Engineer: The target is Mini-ribonuclease 3 from Bacillota: MERFLDIPCDPKELSPLTLAFVGDCVFELFVREKLVCDSNCSVNTLHGKAVQQVCCTAQAQDCKILQPILTEEEIAVLHRGRNAHTHHIPKNASVADYHAATGLEALFGYLYLQSRLPRLRELFQVLQNARENRGEV

The starting nanobody, numbered sequentially along its chain, is: QVKLEESGGGLVQAGGSLRLSCAASGSTSSLLLMGWFRQAPGKEREFVADILWSDGDTYYADSVKGRFTIYRDNYKNTVYLQMNSLKPEDTAVYYCNADDRTTFESYWGQGTQVTVSS

Modelled complex:
Amino acid sequence: MERFLDIPCDPKELSPLTLAFVGDCVFELFVREKLVCDSNCSVNTLHGKAVQQVCCTAQAQDCKILQPILTEEEIAVLHRGRNAHTHHIPKNASVADYHAATGLEALFGYLYLQSRLPRLRELFQVLQNARENRGEV
Amino acid sequence: QVKLEESGGGLVQAGGSLRLSCAASGSTSSLLLMGWFRQAPGKEREFVADILWSDGDTYYADSVKGRFTIYRDNYKNTVYLQMNSLKPEDTAVYYCNADDRTTFESYWGQGTQVTVSS
Repeated sequence: MERFLDIPCDPKELSPLTLAFVGDCVFELFVREKLVCDSNCSVNTLHGKAVQQVCCTAQAQDCKILQPILTEEEIAVLHRGRNAHTHHIPKNASVADYHAATGLEALFGYLYLQSRLPRLRELFQVLQNARENRGEV
Repeated sequence: QVKLEESGGGLVQAGGSLRLSCAASGSTSSLLLMGWFRQAPGKEREFVADILWSDGDTYYADSVKGRFTIYRDNYKNTVYLQMNSLKPEDTAVYYCNADDRTTFESYWGQGTQVTVSS
């Protein structure tokens, strides 16, 4: 039992935007848990560090890091999430980054609703290792 | 490195049908998804349908479910969009799209006009 709720749900029937709706919170929970457990900073510092990891530019880079290790099922979810945005995009933000971020969130939402927490932990660890290698920890 | 060529657009009366084709050429061994987007005048480009290259799994926008069918030809690197029960709001330039599994890159065709009258 790896979800918070016991409600029946088939994530294969959900739209990529609906998956991203859930995955936004799932990804941020991983980030916030890591931050709080690593150090006892002020809440303002924690917010700033969280924003650096959940902004669309950071999540777009995360997509590139994960893509070589994803299964075909997972890559399809990632790409369909990126492709789900066809509406107006903020002029000052990278269109590609905004779309890629939605793909990452759709993937995390998908795996969470499938009750695949060990896979989510594995993917998140890959992202954290990549941040350490770039000196962003 | 992937070139996409669309065909099959045209003028059709409401309730009619058209079939769009998109042929992929070039470095196609790593294609993941192929599909269609459309853009009406004055509107943003929107997703229509795609198909997963390996197993044929399809996904549709809600606005076209039950009316449009996407399918592929295993031998020709070609996807088709069968558009039935066409409505004036389906009028748009239809773009073929292909996603690469290894580079997270997308390729786009030049577009084909579909016009649905009255």

Analyst: All structures and binding changes here are computational predictions, not observations.

Engineer: What does D99S do in the nanobody's CDR3?

Analyst: Predicted affinity decreases sharply. Asp99 forms a salt bridge with the target's Arg82 and hydrogen bonds with its His79 and Asn83. Serine is shorter and uncharged, so it probably cannot hold that network, and the variant has no reliable pose.

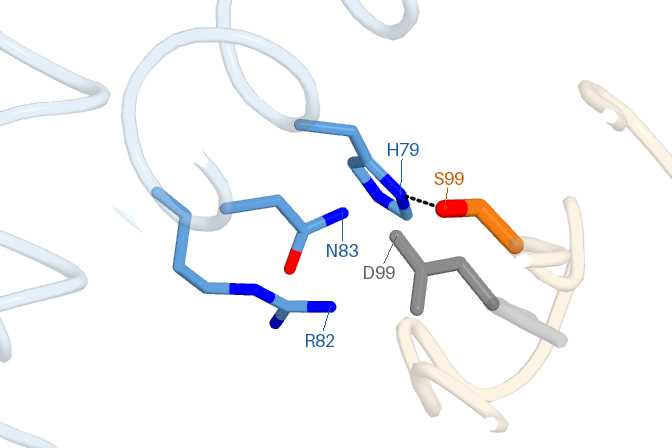
D99S near the target's His79, Arg82 and Asn83, with the old side chain gray, the new one orange and target residues blue. Each close-up shows one of several predicted models, with close polar atoms joined by dashes; the text counts only contacts that most of the models share.

Engineer: What about S54Q in CDR2 with S106K in CDR3?

Analyst: The pair is predicted to diminish binding greatly. Ser54 hydrogen-bonds to the target's Glu72, and Ser106 to its Arg82. Lysine might repel that arginine, but the placement is uncertain and either mutation could be responsible.

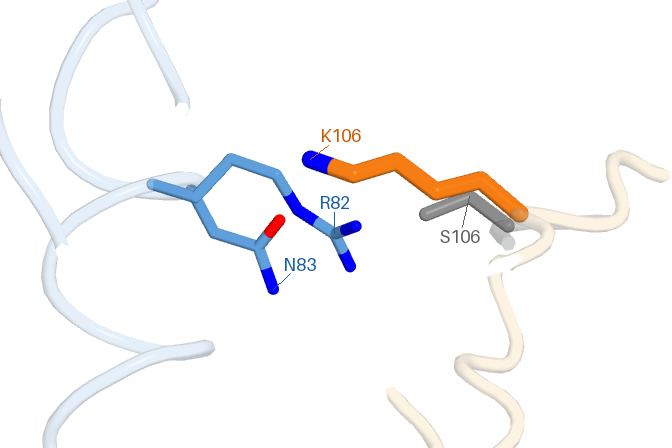
S106K near the target's Arg82 and Asn83, with the variant laid onto the earlier design's pose.

Engineer: And R101E, in CDR3?

Analyst: It is a much poorer predicted binder, with no dependable pose. Arg101 makes a salt bridge with the target's Glu72 and a backbone hydrogen bond to its Gln67. Reversing the charge likely turns attraction to Glu72 into repulsion.

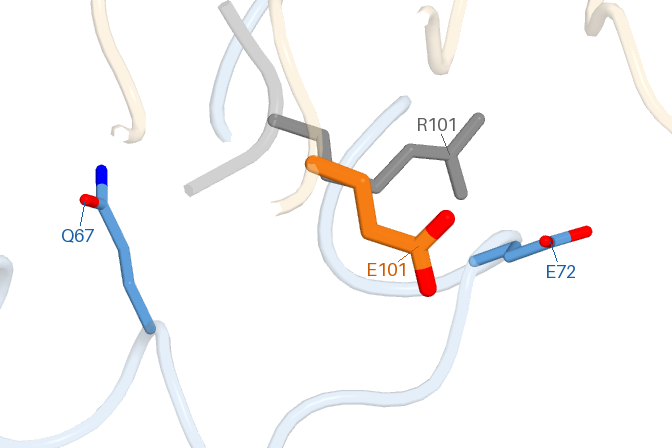
R101E with the target's Gln67 and Glu72.

Engineer: How does Y59E in CDR2 fare?

Analyst: Predicted affinity increases, making this the best design so far. Tyr59 rests against the target's Pro16 and Arg80, while glutamate keeps only Arg80. Elsewhere, the binder's Arg101 loses its packing against Glu72. A negative charge plausibly suits Arg80, although no new salt bridge appears.

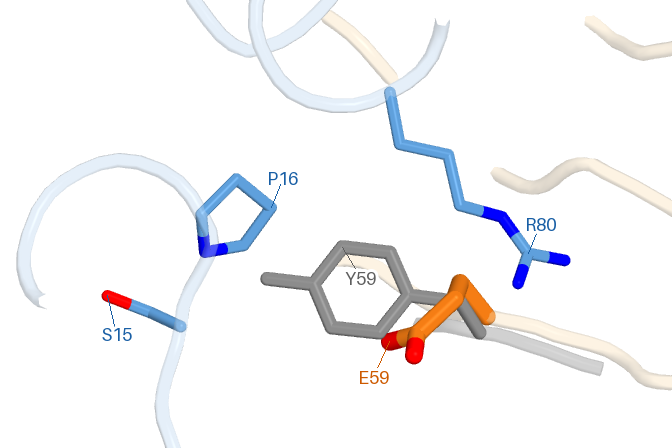
Y59E beside the target's Ser15, Pro16 and Arg80.

Engineer: Keeping Glu59, what happens with L52D in CDR2 plus S106N?

Analyst: Predicted affinity decreases steeply, and no trustworthy pose emerges. Leu52 lies against the target's Ala76, a nonpolar contact that aspartate would suit badly. Asparagine could also disturb Ser106's bond to the target's Arg82, so the cause stays open.

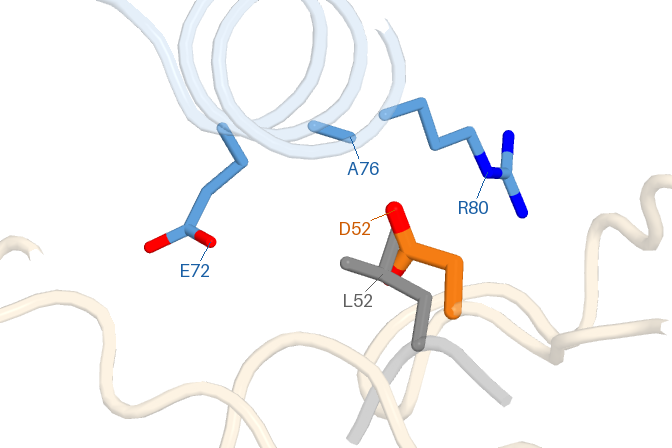
L52D near the target's Glu72, Ala76 and Arg80.

Engineer: What does T103N do in CDR3?

Analyst: Predicted affinity is essentially unchanged, so Thr103 stays. Both residues hydrogen-bond to the target's Gln67 through their backbone, which probably explains why the swap matters little.

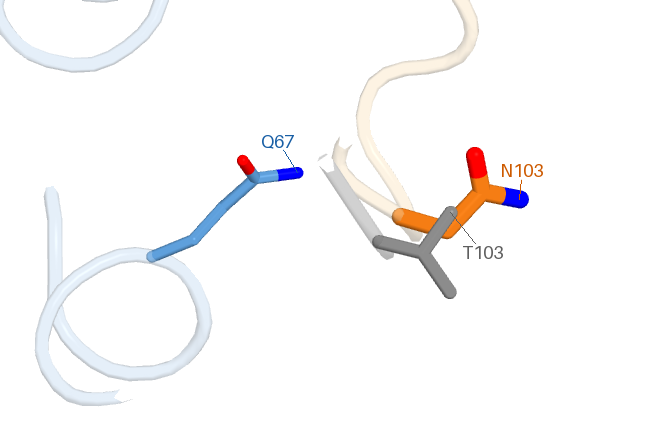
T103N next to the target's Gln67.

Engineer: And T58A, in CDR2?

Analyst: It is about an equal predicted binder and is not kept. Threonine and alanine alike only graze the target's Arg80, leaving little to gain or lose.

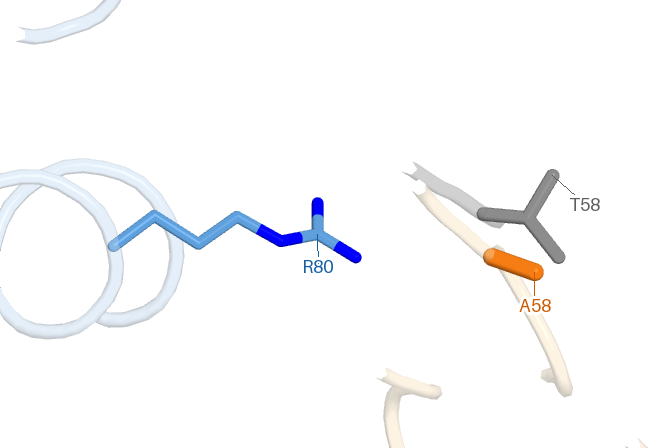
T58A next to the target's Arg80.

Engineer: What comes of D99L?

Analyst: It is predicted to diminish binding severely, and the docking becomes unreliable. Leucine is close to aspartate in size, but offers neither a charge for the target's Arg82 nor side-chain hydrogen bonds. Filling the space seems insufficient.

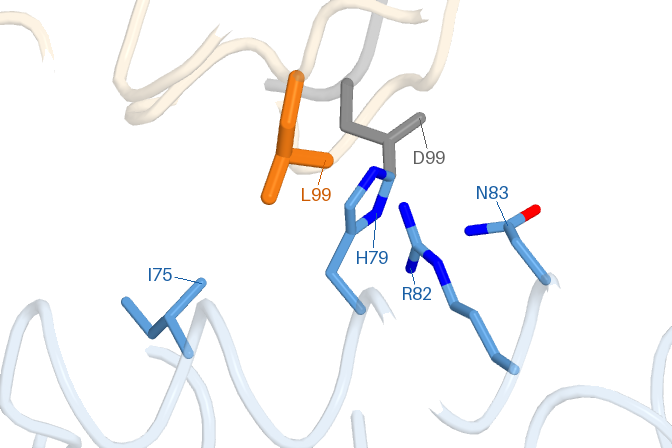
D99L among the target's Ile75, His79, Arg82 and Asn83.

Engineer: How about L32Y in CDR1 together with T103R?

Analyst: That variant is a far poorer predicted binder. Leu32 sits against the target's Ile75 and His79, and Thr103's backbone bonds to its Gln67. Either larger replacement might crowd the interface, but this step yields no credible pose and cannot separate them.

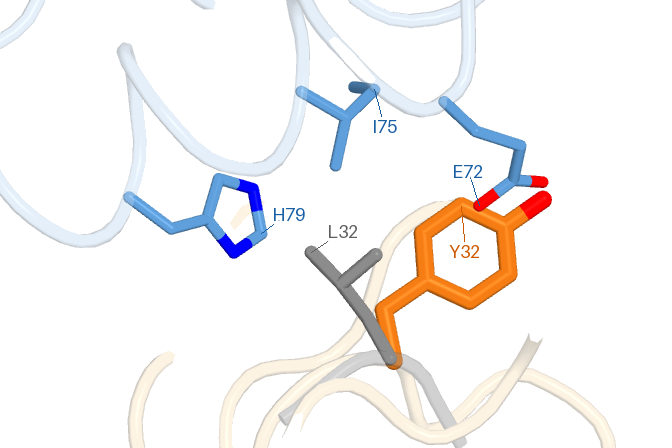
L32Y near the target's Glu72, Ile75 and His79.

Engineer: And L32F with R101E?

Analyst: Predicted affinity decreases drastically, leaving the placement uncertain. R101E removes the salt bridge to the target's Glu72 and is already damaging alone. We therefore learn little about phenylalanine against the target's Ile75 and His79.

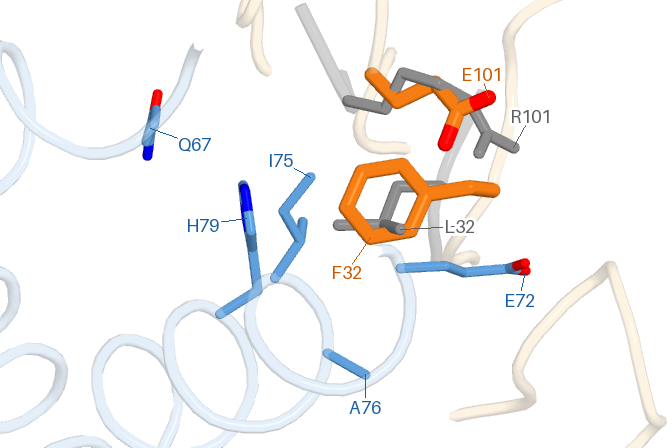
L32F and R101E with the target's Gln67, Glu72, Ile75, Ala76 and His79.

Engineer: What does F104S do in CDR3?

Analyst: It is predicted to diminish binding heavily, with no convincing pose. Phe104 nestles among the target's helical residues Cys63, Leu78, His79, Arg82 and Ala100, while its backbone bonds to Arg82. Small, polar serine would leave that pocket mostly empty, suggesting the ring is an anchor.

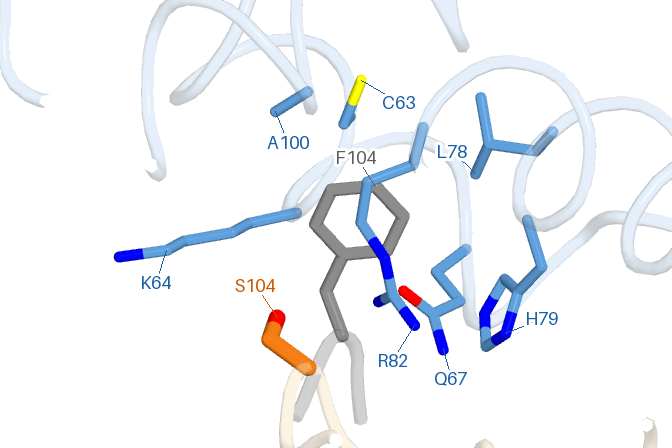
F104S amid the target's Cys63, Leu78, His79, Arg82 and Ala100.

Engineer: What about S106W?

Analyst: It is a poorer predicted binder. Tryptophan trades serine's hydrogen bond to the target's Arg82 for packing against Arg82 and Asn83 and a bond to Asn83. The binder's Asp99 also stops packing on the target's His79, and framework contacts shift. The added bulk may unsettle a well-fitted polar network.

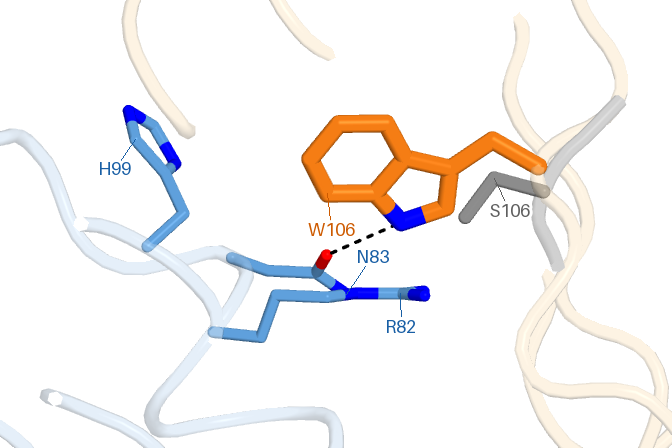
S106W near the target's Arg82, Asn83 and His99.

Engineer: The next step pairs N97F with T103N, both in CDR3. What happens?

Analyst: Together they are predicted to boost binding, giving the best design so far. Asn103 keeps the backbone bond to the target's Gln67, and Phe97, like Asn97, only brushes its Asn83. Framework residues Glu46 and Phe47 gain contacts with the target's His85 and Asn83, while the binder's Arg45 and Leu52 lose theirs with Ile89 and Ala76. Since T103N alone is neutral, Phe97 probably contributes, perhaps indirectly, though it is never tested separately.

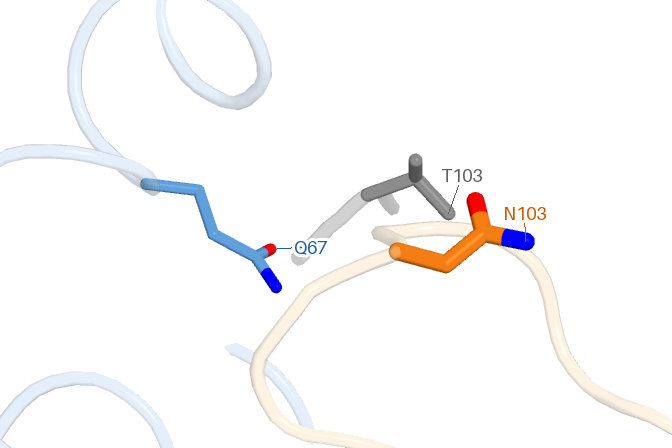
T103N beside the target's Gln67.

Engineer: With Glu59, Phe97 and Asn103 in place, what does D99E do?

Analyst: Predicted affinity decreases. Glutamate retains aspartate's links to the target's His79 and Arg82 and adds a hydrogen bond to Asn83, so these contacts don't explain the loss. Its extra length may shift the binder, whose Leu32 and Leu33 lose contacts as Leu52 and Glu59 gain some.

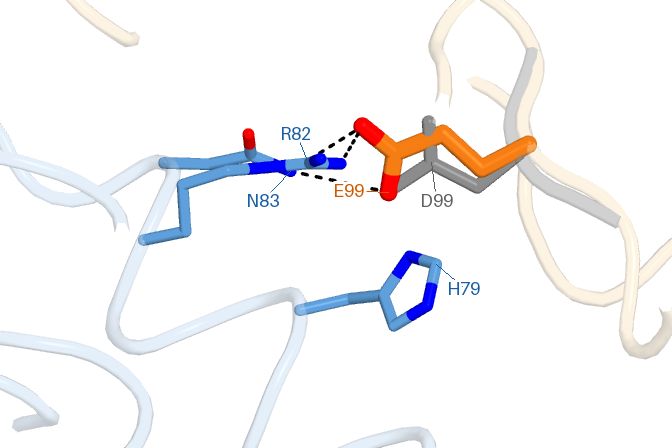
D99E with the target's His79, Arg82 and Asn83.

Engineer: And S54K?

Analyst: Predicted affinity holds about level, so Ser54 stays. In this design serine has only marginal contact with the target's Glu72, and lysine does too. Despite the opposite charges, no salt bridge forms.

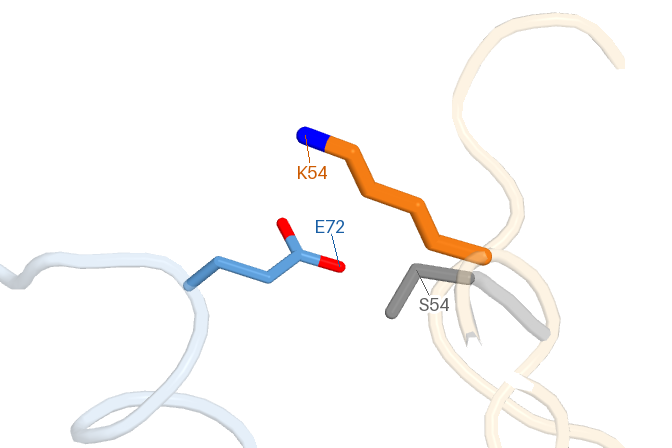
S54K near the target's Glu72.

Engineer: What about D50G with S54H, both in CDR2?

Analyst: The result is a much poorer predicted binder, without a reliable pose. Asp50 packs against the target's Arg80 and forms a salt bridge with it, which glycine cannot do. That seems the likelier cause, as Ser54 hardly reaches the target's Glu72, but neither mutation is isolated.

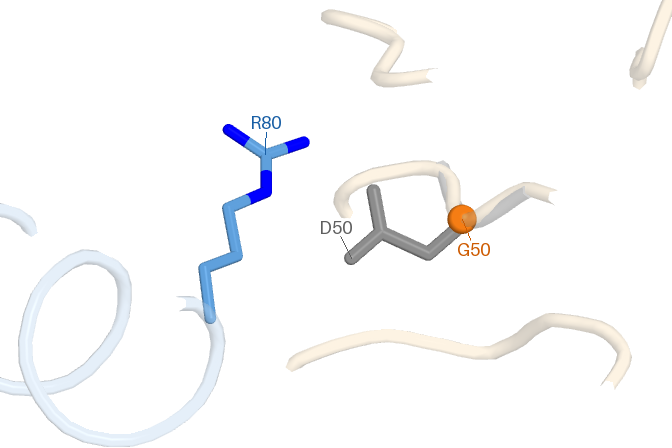
D50G beside the target's Arg80, with the variant laid onto the earlier design's pose.

Engineer: How does D99N fare?

Analyst: It is predicted to diminish binding markedly. Asparagine still packs on the target's His79 and bonds to Asn83, but loses the His79 hydrogen bond and the Arg82 salt bridge. The binder's Glu59 also slips off the target's Arg80. Given asparagine's similar shape, the missing charge is the likely reason.

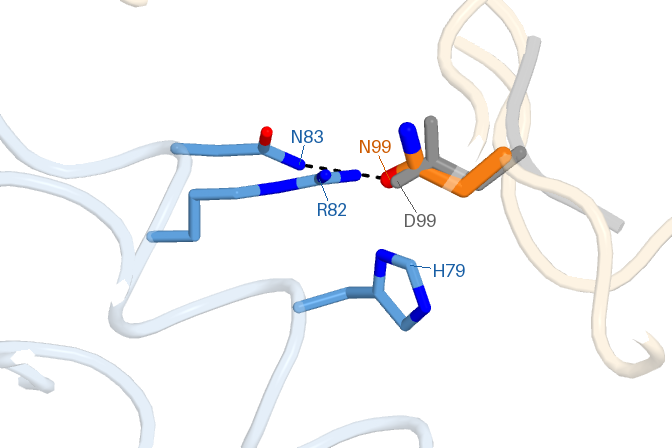
D99N with the target's His79, Arg82 and Asn83.

Engineer: What does L32I do?

Analyst: Predicted affinity increases, and this becomes the best design so far. Leucine touches the target's Glu72, Ile75, Ala76 and His79, whereas isoleucine keeps just Glu72 and Ile75. The binder's Leu52 regains Ala76, and its Glu46 leaves His85. Isoleucine's branching may fit this helix better, though the contacts alone don't account for the gain.

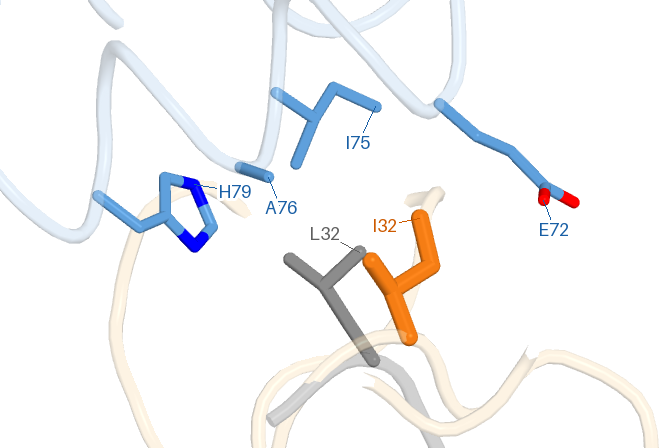
L32I against the target's Glu72, Ile75, Ala76 and His79.

Engineer: Which design is best overall?

Analyst: The one carrying L32I, Y59E, N97F and T103N, a far better predicted binder than the start, with a confidently modelled interface: QVKLEESGGGLVQAGGSLRLSCAASGSTSSLILMGWFRQAPGKEREFVADILWSDGDTEYADSVKGRFTIYRDNYKNTVYLQMNSLKPEDTAVYYCFADDRTNFESYWGQGTQVTVSS

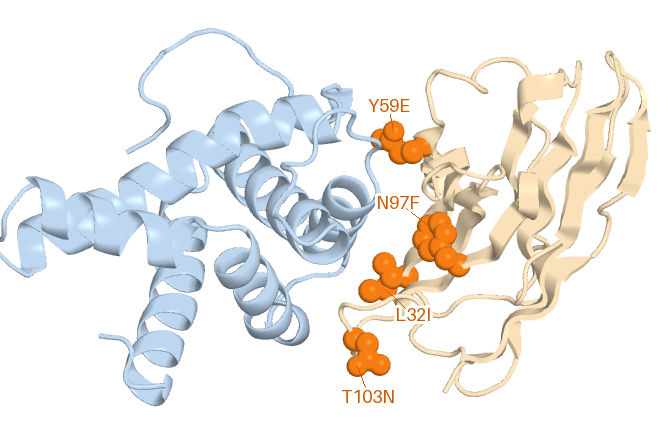
The final complex, with the target pale blue, the binder pale orange and side chains that differ from the start as orange spheres.

Engineer: So what does this target want from a binder?

Analyst: The predictions favor acidic side chains facing its arginines. The binder's Asp99 pairs with Arg82, and even glutamate is a poorer substitute. Asp50 and Asp57 form salt bridges with Arg80, with Glu59 alongside.

They also favor the large hydrophobic Phe104 in the pocket around the target's Leu78 and Ala100, aliphatic Ile32 against its Ile75, and the small hydrogen-bonding Ser106 at its Arg82. Arg101 is worth keeping, although in the final model it contacts the target's Gln67, Leu70 and Ile75 rather than pairing with Glu72. Phe97 with Asn103 is favored for less clear reasons, while binder positions 54, 58 and 103 tolerate the single swaps tried.

The changes to avoid are removing the charge at binder position 99 or lengthening that side chain, making 101 acidic, putting a small polar residue at 104, and placing tryptophan at 106.